# Reading a Protein Surface: A Minibinder against a TIGR02646 Family Protein

The target is a TIGR02646 family protein from Flavobacteriaceae, possibly one domain of the full sequence. The binder is an 81-residue minibinder.

Target sequence: MRFIRKNQIEPQLLTNLKQRLIAEGKKFSFKELINPDKNDFREILISEQKYLCCYCEQEIENHSLRVVLEHFLPQSKFKVQELDYFNLHLSCTHSNKHCDTVKSDELIVNLLLHPDCASFFKYMPTGEILPNTHEYRSFSDFKANIASLQIRFQAVVHLITVLDLNNLQLVSERKKTFDDLIRVKDTQFDTLDKIEDYLEKENAKANSSRFPSLVEYLLNKQKTKV

Starting binder sequence: MKTPQQSYRHQGLPLDEQVVQMLVLMFAGEEITPEEYKKLFERALKIVEKNDKVNFSIPKNLEEFEDFLEKIEKKIKKKEK

Predicted starting complex, target first:
Amino acid sequence: MRFIRKNQIEPQLLTNLKQRLIAEGKKFSFKELINPDKNDFREILISEQKYLCCYCEQEIENHSLRVVLEHFLPQSKFKVQELDYFNLHLSCTHSNKHCDTVKSDELIVNLLLHPDCASFFKYMPTGEILPNTHEYRSFSDFKANIASLQIRFQAVVHLITVLDLNNLQLVSERKKTFDDLIRVKDTQFDTLDKIEDYLEKENAKANSSRFPSLVEYLLNKQKTKV
Amino acid sequence: MKTPQQSYRHQGLPLDEQVVQMLVLMFAGEEITPEEYKKLFERALKIVEKNDKVNFSIPKNLEEFEDFLEKIEKKIKKKEK
């Protein structure tokens, strides 16, 4: 999971919608955004996320049945933020077993807009995502000992739990990416220059390969070994 | 005075302050006034700024959250003596 860089100024189509709703005396509602503007807004969001889910970083596409508009502060409790550009992302709809589909009305810490977001996570050879602290090596141990953690990492454990980011399917898919990198680490990533070139090329892509935070975590650790 | 929802900041907070904001917002729908929210937020922030380890689970309701804050404040006062 990593920082999502949003524009400092909201998209004009969202400003235009809000101005129209005010002029018509209507409440702010995302349902009032209709095509083609709705599709254009999803394209803005998906592009800033490099075609990845904002939470799990699986690949997504701009299709009404394949993504859900994520209200970070849930609509049911936070009407003021319903058309707030900084509250809006795209999440996957795959399996209905993790990310937005299981978050419901739960609150989590807003790491998506925190510049250091990626630094709070580590990735294990098992495919698990954990709080980036040395105290434990499995998510079950982090949960069992949550009261011993600094409050910031208690919030990270809570975030991972609410989004079910250690769902067995996600763990399996991250493990595949982990194993692929380990398989080539001594041939493709045996020098600092090769690692930095690879990361630069991946970061320049408009459509990212899945799990870039896992890839970056592992390659940054490989840098300390080469 | 703004409601808790109107005062929420998506960005520009240290992580521990962002956590405090989340914790206080969990109870914003439980008939808390903007003034009560501000006092609760400031109280919780002082605790988090002074303590790297806060021994609690995520509280289920406002009463548990206030009891938690009170227990920690008592521990802080004992250490300062």
């Amino acid at each position: 999971m990593r920082f999502i860089r949003k524009n400092q100024i909201e998209p004009q189509l969202l400003t235009n919608l809000k101005q129209r709703l005010i002029a018509e005396g209507k409440k702010f509602s995302f349902k009032e955004l209709i095509n083609p503007d709705k599709n254009d807004f999803r394209e803005i969001l998906i592009s800033e996320q490099k075609y990845l889910c904002c939470y799990c970083e699986q690949e997504i596409e701009n299709h009404s049945l394949r993504v859900v508009l994520e209200h970070f502060l849930p609509q049911s409790k936070f009407k003021v933020q319903e058309l707030d550009y900084f509250n809006l992302h795209l999440s996957c709809t795959h399996s209905n077993k993790h990310c937005d589909t299981v978050k419901s009305d739960e609150l989590i810490v807003n790491l998506l807009l925190h510049p250091d977001c990626a630094s709070f996570f580590k990735y294990m050879p098992t495919g698990e995502i954990l709080p980036n602290t040395h105290e434990y090596r499995s998510f079950s141990d982090f949960k069992a000992n949550i009261a011993s953690l600094q409050i910031r990492f208690q919030a990270v454990v809570h975030l991972i739990t609410v989004l079910d980011l250690n769902n067995l399917q996600l763990v399996s898919e991250r493990k595949k990416t982990f194993d692929d990198l380990i398989r080539v680490k001594d041939t493709q990533f045996d020098t600092l220059d090769k690692i930095e070139d690879y990361l630069e090329k991946e970061n320049a892509k408009a459509n990212s390969s899945r799990f870039p935070s896992l890839v970056e975590y592992l390659l940054n650790k490989q840098k300390t070994k080469v | 005075m703004k409601t808790p929802q109107q005062s929420y900041r998506h960005q520009g907070l240290p992580l521990d302050e962002q956590v405090v904001q989340m914790l206080v917002l969990m109870f914003a729908g439980e008939e808390i006034t903007p003034e009560e929210y501000k006092k609760l937020f400031e109280r919780a922030l002082k605790i988090v700024e002074k303590n790297d380890k806060v021994n609690f689970s995520i509280p289920k309701n406002l009463e548990e959250f206030e009891d938690f804050l009170e227990k920690i404040e008592k521990k802080i006062k004992k250490k300062e003596k």

All structures and outcomes here are computed; the effects on binding are estimates from models, and no experiment has tested them.

The target site joins two kinds of surface. One is greasy: F72, L73, F78 and F86 on one side, the strip from L107 to L113 in the middle, and I151 and A155 on a helix. The other is polar, with D84, N87, N110, R152 and Q154 set among the hydrophobic residues.

The starting binder meets this site mainly with a loop and its first helix. In the loop, Q5, Y8 and H10 reach the target's F78, L73 and N110. On the helix, L15, V19 and M22 lie against the hydrophobic strip, while D16 forms a salt bridge with the target's R152. A second helix and the loop after it add V48, V54 and F56 near I151 and Q154. This starting design is the first reference.

## 1. V19T

The substitution V19T, on the binder's first helix, gives a far poorer predicted binder, and the reference stays as it is. In the reference, V19 nestles against the target's V109, I151 and A155, all hydrophobic. The model finds no reliable placement for the threonine design, so its contacts cannot be read. Threonine is close to valine in size but carries a hydroxyl group, which probably suits this greasy pocket less well.

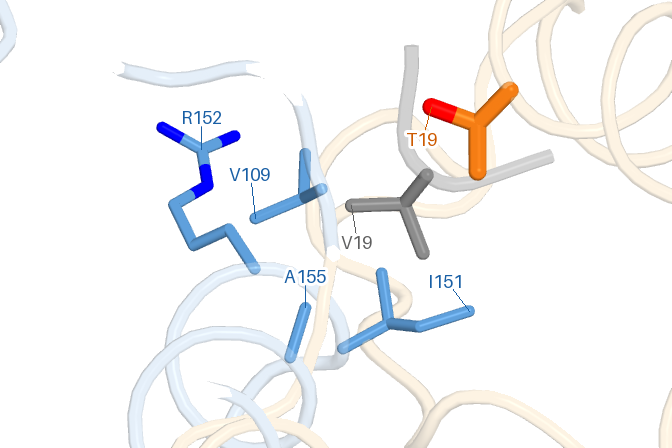
The V19T substitution laid onto the reference pose, with the old side chain in gray, the new one in orange and the target's V109, I151, R152 and A155 in blue. These views use one predicted model apiece and draw its polar contacts as dashes; the text goes by what most predictions agree on, which may be fewer bonds.

## 2. L13F

With L13F, in the loop before the first helix, the modelled interaction gets weaker, and the reference is kept. L13 sits at the edge of the interface, only brushing the target's H114. The phenylalanine design has no dependable modelled pose. So slight a contact does not explain the loss; the larger ring may simply be harder to accommodate here.

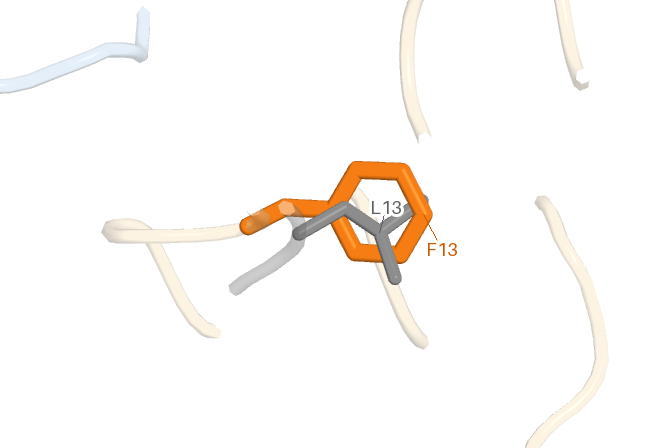
The L13F substitution, with no target residue close enough to be drawn.

## 3. L15N

L15N, at the start of the first helix, is expected to be a much weaker binder, so the reference does not change. L15 packs against the target's L111 and F120 and along R152. Asparagine is smaller and polar, and probably cannot replace the hydrophobic contact that leucine makes with L111 and F120. The model again offers no trustworthy pose from which to read new contacts.

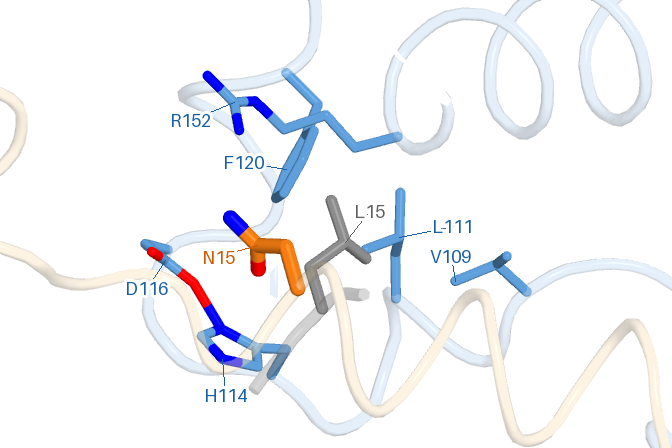
The L15N substitution, with the target's V109, L111, H114, D116, F120 and R152.

## 4. M22W

M22W, one helical turn beyond V19, makes a far poorer predicted binder; the reference stands. M22 touches four target residues: L107, I108, V109 and H158. Tryptophan is also largely hydrophobic, so polarity is not the obvious problem. Its bulk and rigidity may be, since methionine is slimmer and more flexible. No placement of this design is reliable enough to confirm that.

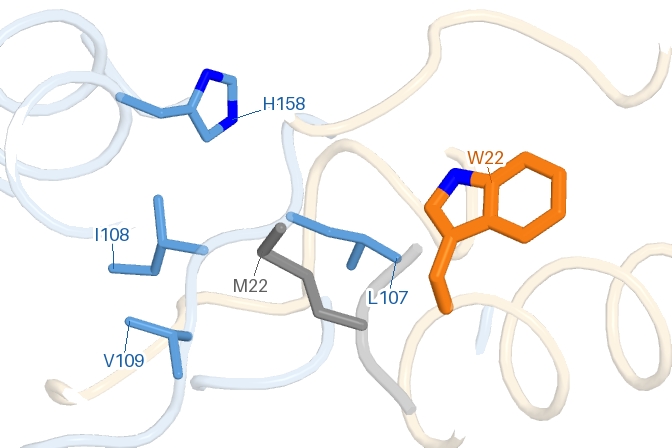
The M22W substitution laid onto the reference pose, with the target's L107, I108, V109 and H158.

## 5. H10R

Replacing the loop histidine in H10R weakens the modelled interaction greatly, and the reference remains in place. H10 is a hub. It packs among the target's L73, F86, N87 and L113, hydrogen-bonds to D84 and N110, and its backbone forms a further hydrogen bond to N110. Arginine's positive charge might seem suited to D84, but its long, flexible chain is a poor stand-in for a compact aromatic ring, which may be why the swap fails. The design's own pose is too uncertain to show what arginine does instead.

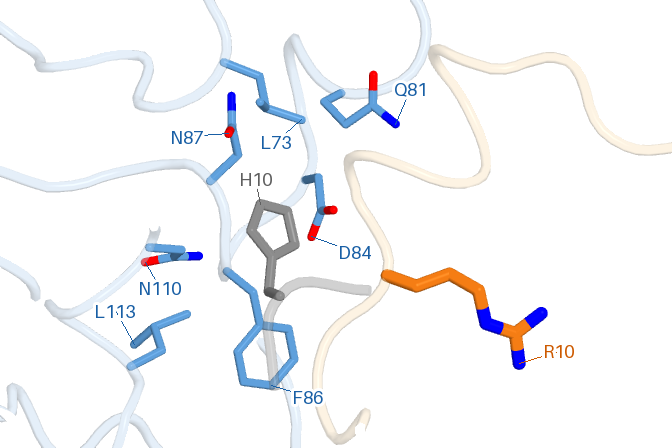
The H10R substitution laid onto the reference pose, with the target's L73, Q81, D84, F86, N87, N110 and L113.

## 6. L23Y

L23Y, on the first helix, is a better predicted binder and becomes the new reference. L23 only grazes the target's I151, and Y23 makes no lasting contact at all, so the benefit does not come from a visible new grip at this position. Instead the whole pose shifts. The binder's R9 gains a salt bridge with the target's D84 and packs on F86, while Q11 reaches F3. In exchange, Q5 loses its backbone hydrogen bond to Q81, and H10 gives up L73 and its hydrogen bond to D84. The new charge pairing may help, but the contacts do not settle the matter.

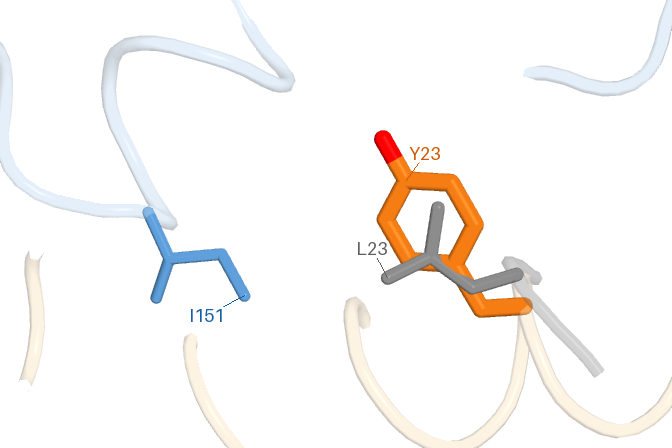
The L23Y substitution, with the target's I151.

## 7. L25F

L25F, tried on the Y23 reference, is expected to be a weaker binder, and the reference is retained. L25 lightly touches the target's F78 and L107, whereas F25 packs on L73. N55 and S57 also gain contacts, with Q154 and H158. Against that, M22 loses L107 and I108, and D52 loses Q150. The loss of M22's hydrophobic contacts plausibly outweighs what the ring gains.

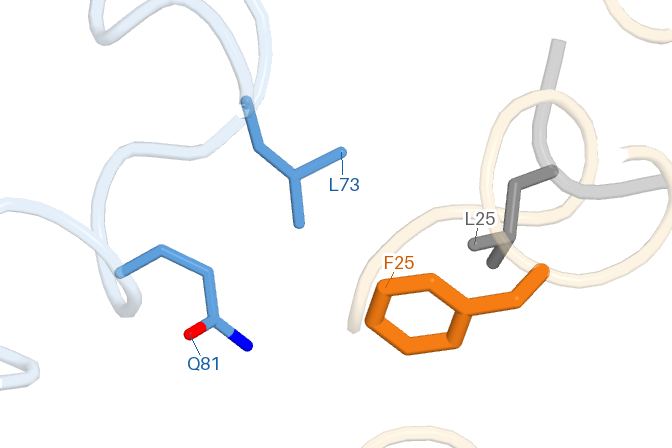
The L25F substitution in the Y23 background, with the target's L73 and Q81.

## 8. K53S

K53S, in the loop after the second helix, proves a far poorer predicted binder, leaving the reference unchanged. K53 packs on the target's S148 and L149, and its backbone hydrogen-bonds to Q154. S53 keeps that backbone bond but loses the packing, as expected of a much shorter side chain. Farther away, Q11 lets go of F3, and E30 loses both its packing on F78 and its hydrogen bond to the backbone of K79. The backbone bond alone is evidently not enough in the model.

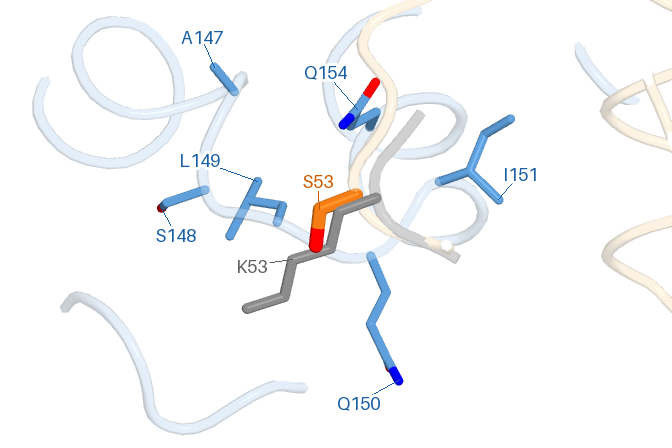
The K53S substitution, with the target's A147, S148, L149, Q150, I151 and Q154.

## 9. G12D

G12D, in the loop, leaves predicted binding essentially unchanged, and the reference is not replaced. G12 barely meets the target's P115, and D12 has no lasting contact. With so little interface at this position, a small effect is unsurprising, even for a substitution that adds a negative charge.

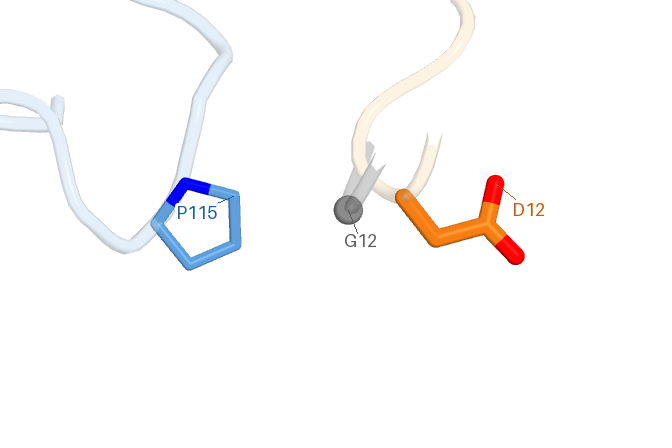
The G12D substitution, with the target's P115.

## 10. N55H

N55H, near K53, is predicted to bind about as well as the reference, which is kept. N55 lightly touches the target's Q154; H55 packs on A147 instead. One modest contact replaces another, which fits the near-level result.

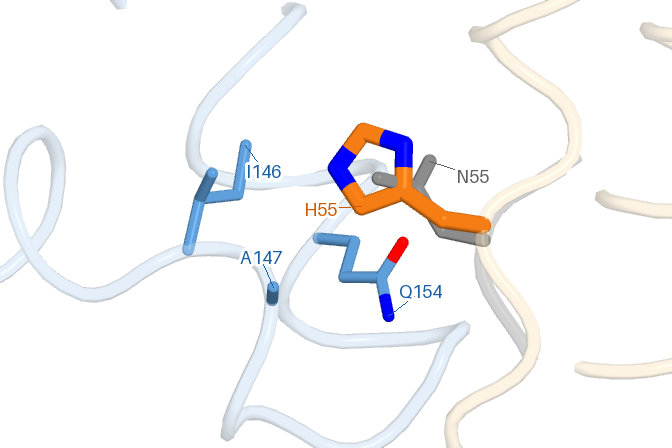
The N55H substitution, with the target's I146, A147 and Q154.

## 11. D16R

Reversing the charge with D16R gives a poorer predicted binder, and the reference holds. D16 packs on the target's I151 and forms a salt bridge with R152. R16 has no stable contact, as might be expected when one positive charge is set near another. Y23 now packs on I151, but Q11 loses F3 and the backbone of L13 loses its hydrogen bond to H114.

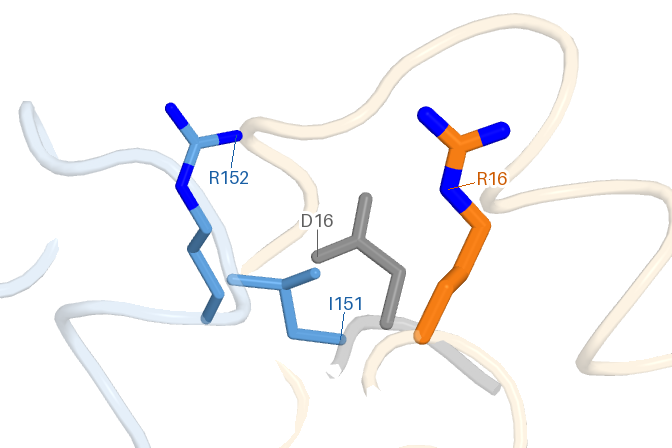
The D16R substitution, with the target's I151 and R152.

## 12. M26K

With M26K, on the first helix, the modelled interaction gets stronger, and this design becomes the reference, now carrying both Y23 and K26. M26 packs on the target's L107. K26 touches L107 only lightly but also comes near E106. Lysine's positive charge is suited to a glutamate neighbour, which may contribute to the gain, although the contact is slight.

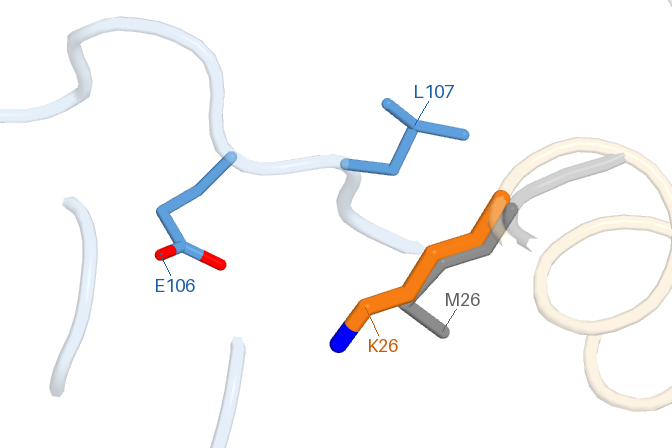
The M26K substitution, with the target's E106 and L107.

## 13. V54W

V54W, in the loop after the second helix, is expected to be a far weaker binder, so the reference stays. V54 lies lightly against the target's I151 and Q154. W54 gains a backbone hydrogen bond to Q154, and H10 gains packing on F86. Yet K53 loses its hydrogen bond to the backbone of S148, Q11 loses F3, and the backbone of L13 loses H114. Tryptophan's bulk may disturb the neighbouring contacts.

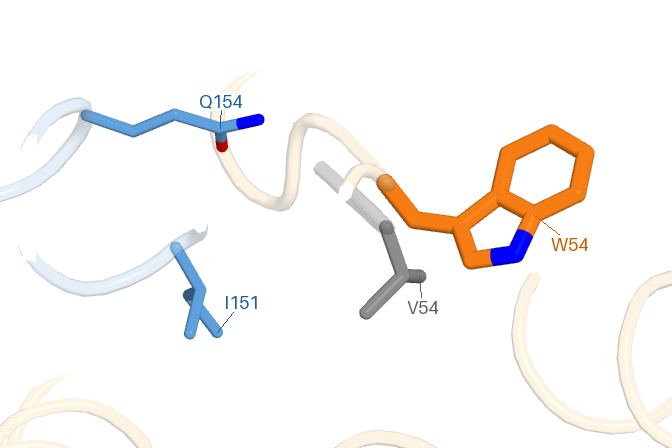
The V54W substitution, with the target's I151 and Q154.

## 14. L25F

L25F returns, this time on a reference that carries K26, and it is now a better predicted binder and the new reference. F25 packs firmly on the target's F78 and L107, which L25 only skims. Y8 also packs on F78, H10 on N87, and the backbone of Q5 hydrogen-bonds to Q81. Some contacts go: Q5's packing on Q81, Y8's on F72, and Y8's backbone bond to N110. An aromatic ring suits this hydrophobic pair, but the earlier loss with M26 suggests that the benefit depends on the surrounding residues.

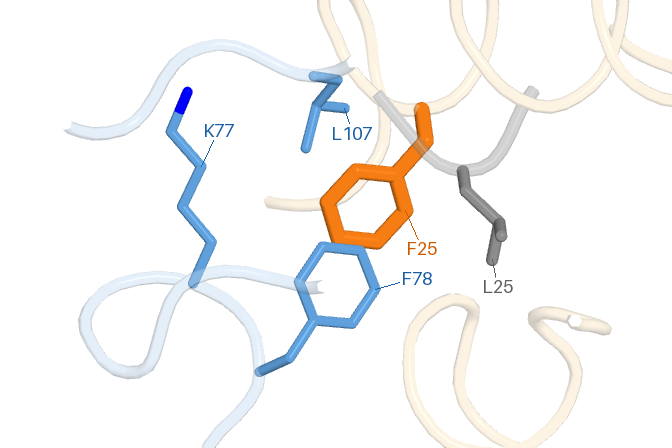
The L25F substitution in the Y23 and K26 background, with the target's K77, F78 and L107.

## 15. V48F

V48F, on the second helix, yields a far poorer predicted binder, and the reference is unchanged. Both V48 and F48 pack on the target's I151, so the local contact survives. Elsewhere, L15 gains H114 but loses V109, Y8 loses F78, and Q18 loses its hydrogen bond to the backbone of N110. The larger ring may push the binder out of its preferred fit.

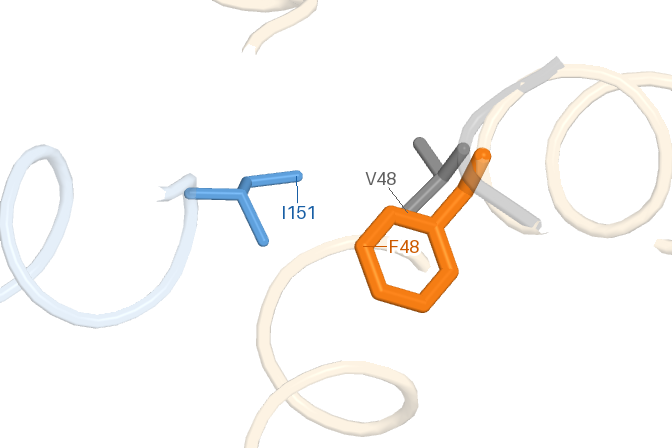
The V48F substitution, with the target's I151.

## The best design

The strongest predicted binder carries L23Y, M26K and L25F, and is expected to bind far better than the starting design.

Final binder sequence: MKTPQQSYRHQGLPLDEQVVQMYVFKFAGEEITPEEYKKLFERALKIVEKNDKVNFSIPKNLEEFEDFLEKIEKKIKKKEK

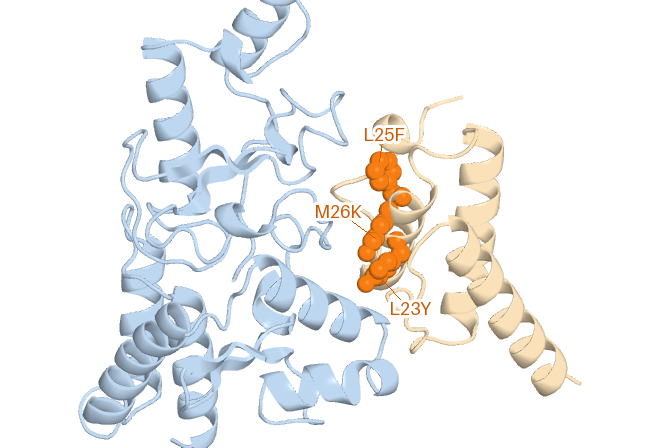
The whole final complex, with the target in pale blue, the binder in pale orange and the side chains that differ from the start shown as orange spheres.

## What this target wants from a binder

The predictions favor a first helix with a hydrophobic face: leucine at 15, valine at 19 and methionine at 22, set against the target's L107 to L111 strip, F120, I151 and A155. Polar replacements at 15 and 19 fare badly, and so does bulky tryptophan at 22. Beside this face, an acidic residue at 16 suits the target's R152, and a positive charge there should be avoided.

In the loop, histidine at 10 serves both greasy and polar neighbours, and arginine does not replace it. Lysine at 53 appears to matter for its long side chain as well as its backbone. Valine is favored over a large aromatic at 48 and 54, as is leucine over phenylalanine at 13.

Phenylalanine at 25 suits F78 and L107 when lysine is at 26, but not in the one test with methionine there. Lysine at 26 may benefit from E106. Tyrosine at 23 helps for reasons the contacts leave open. Positions 12 and 55 tolerate the single changes tried. Most positions saw only one replacement, so these are leanings rather than rules.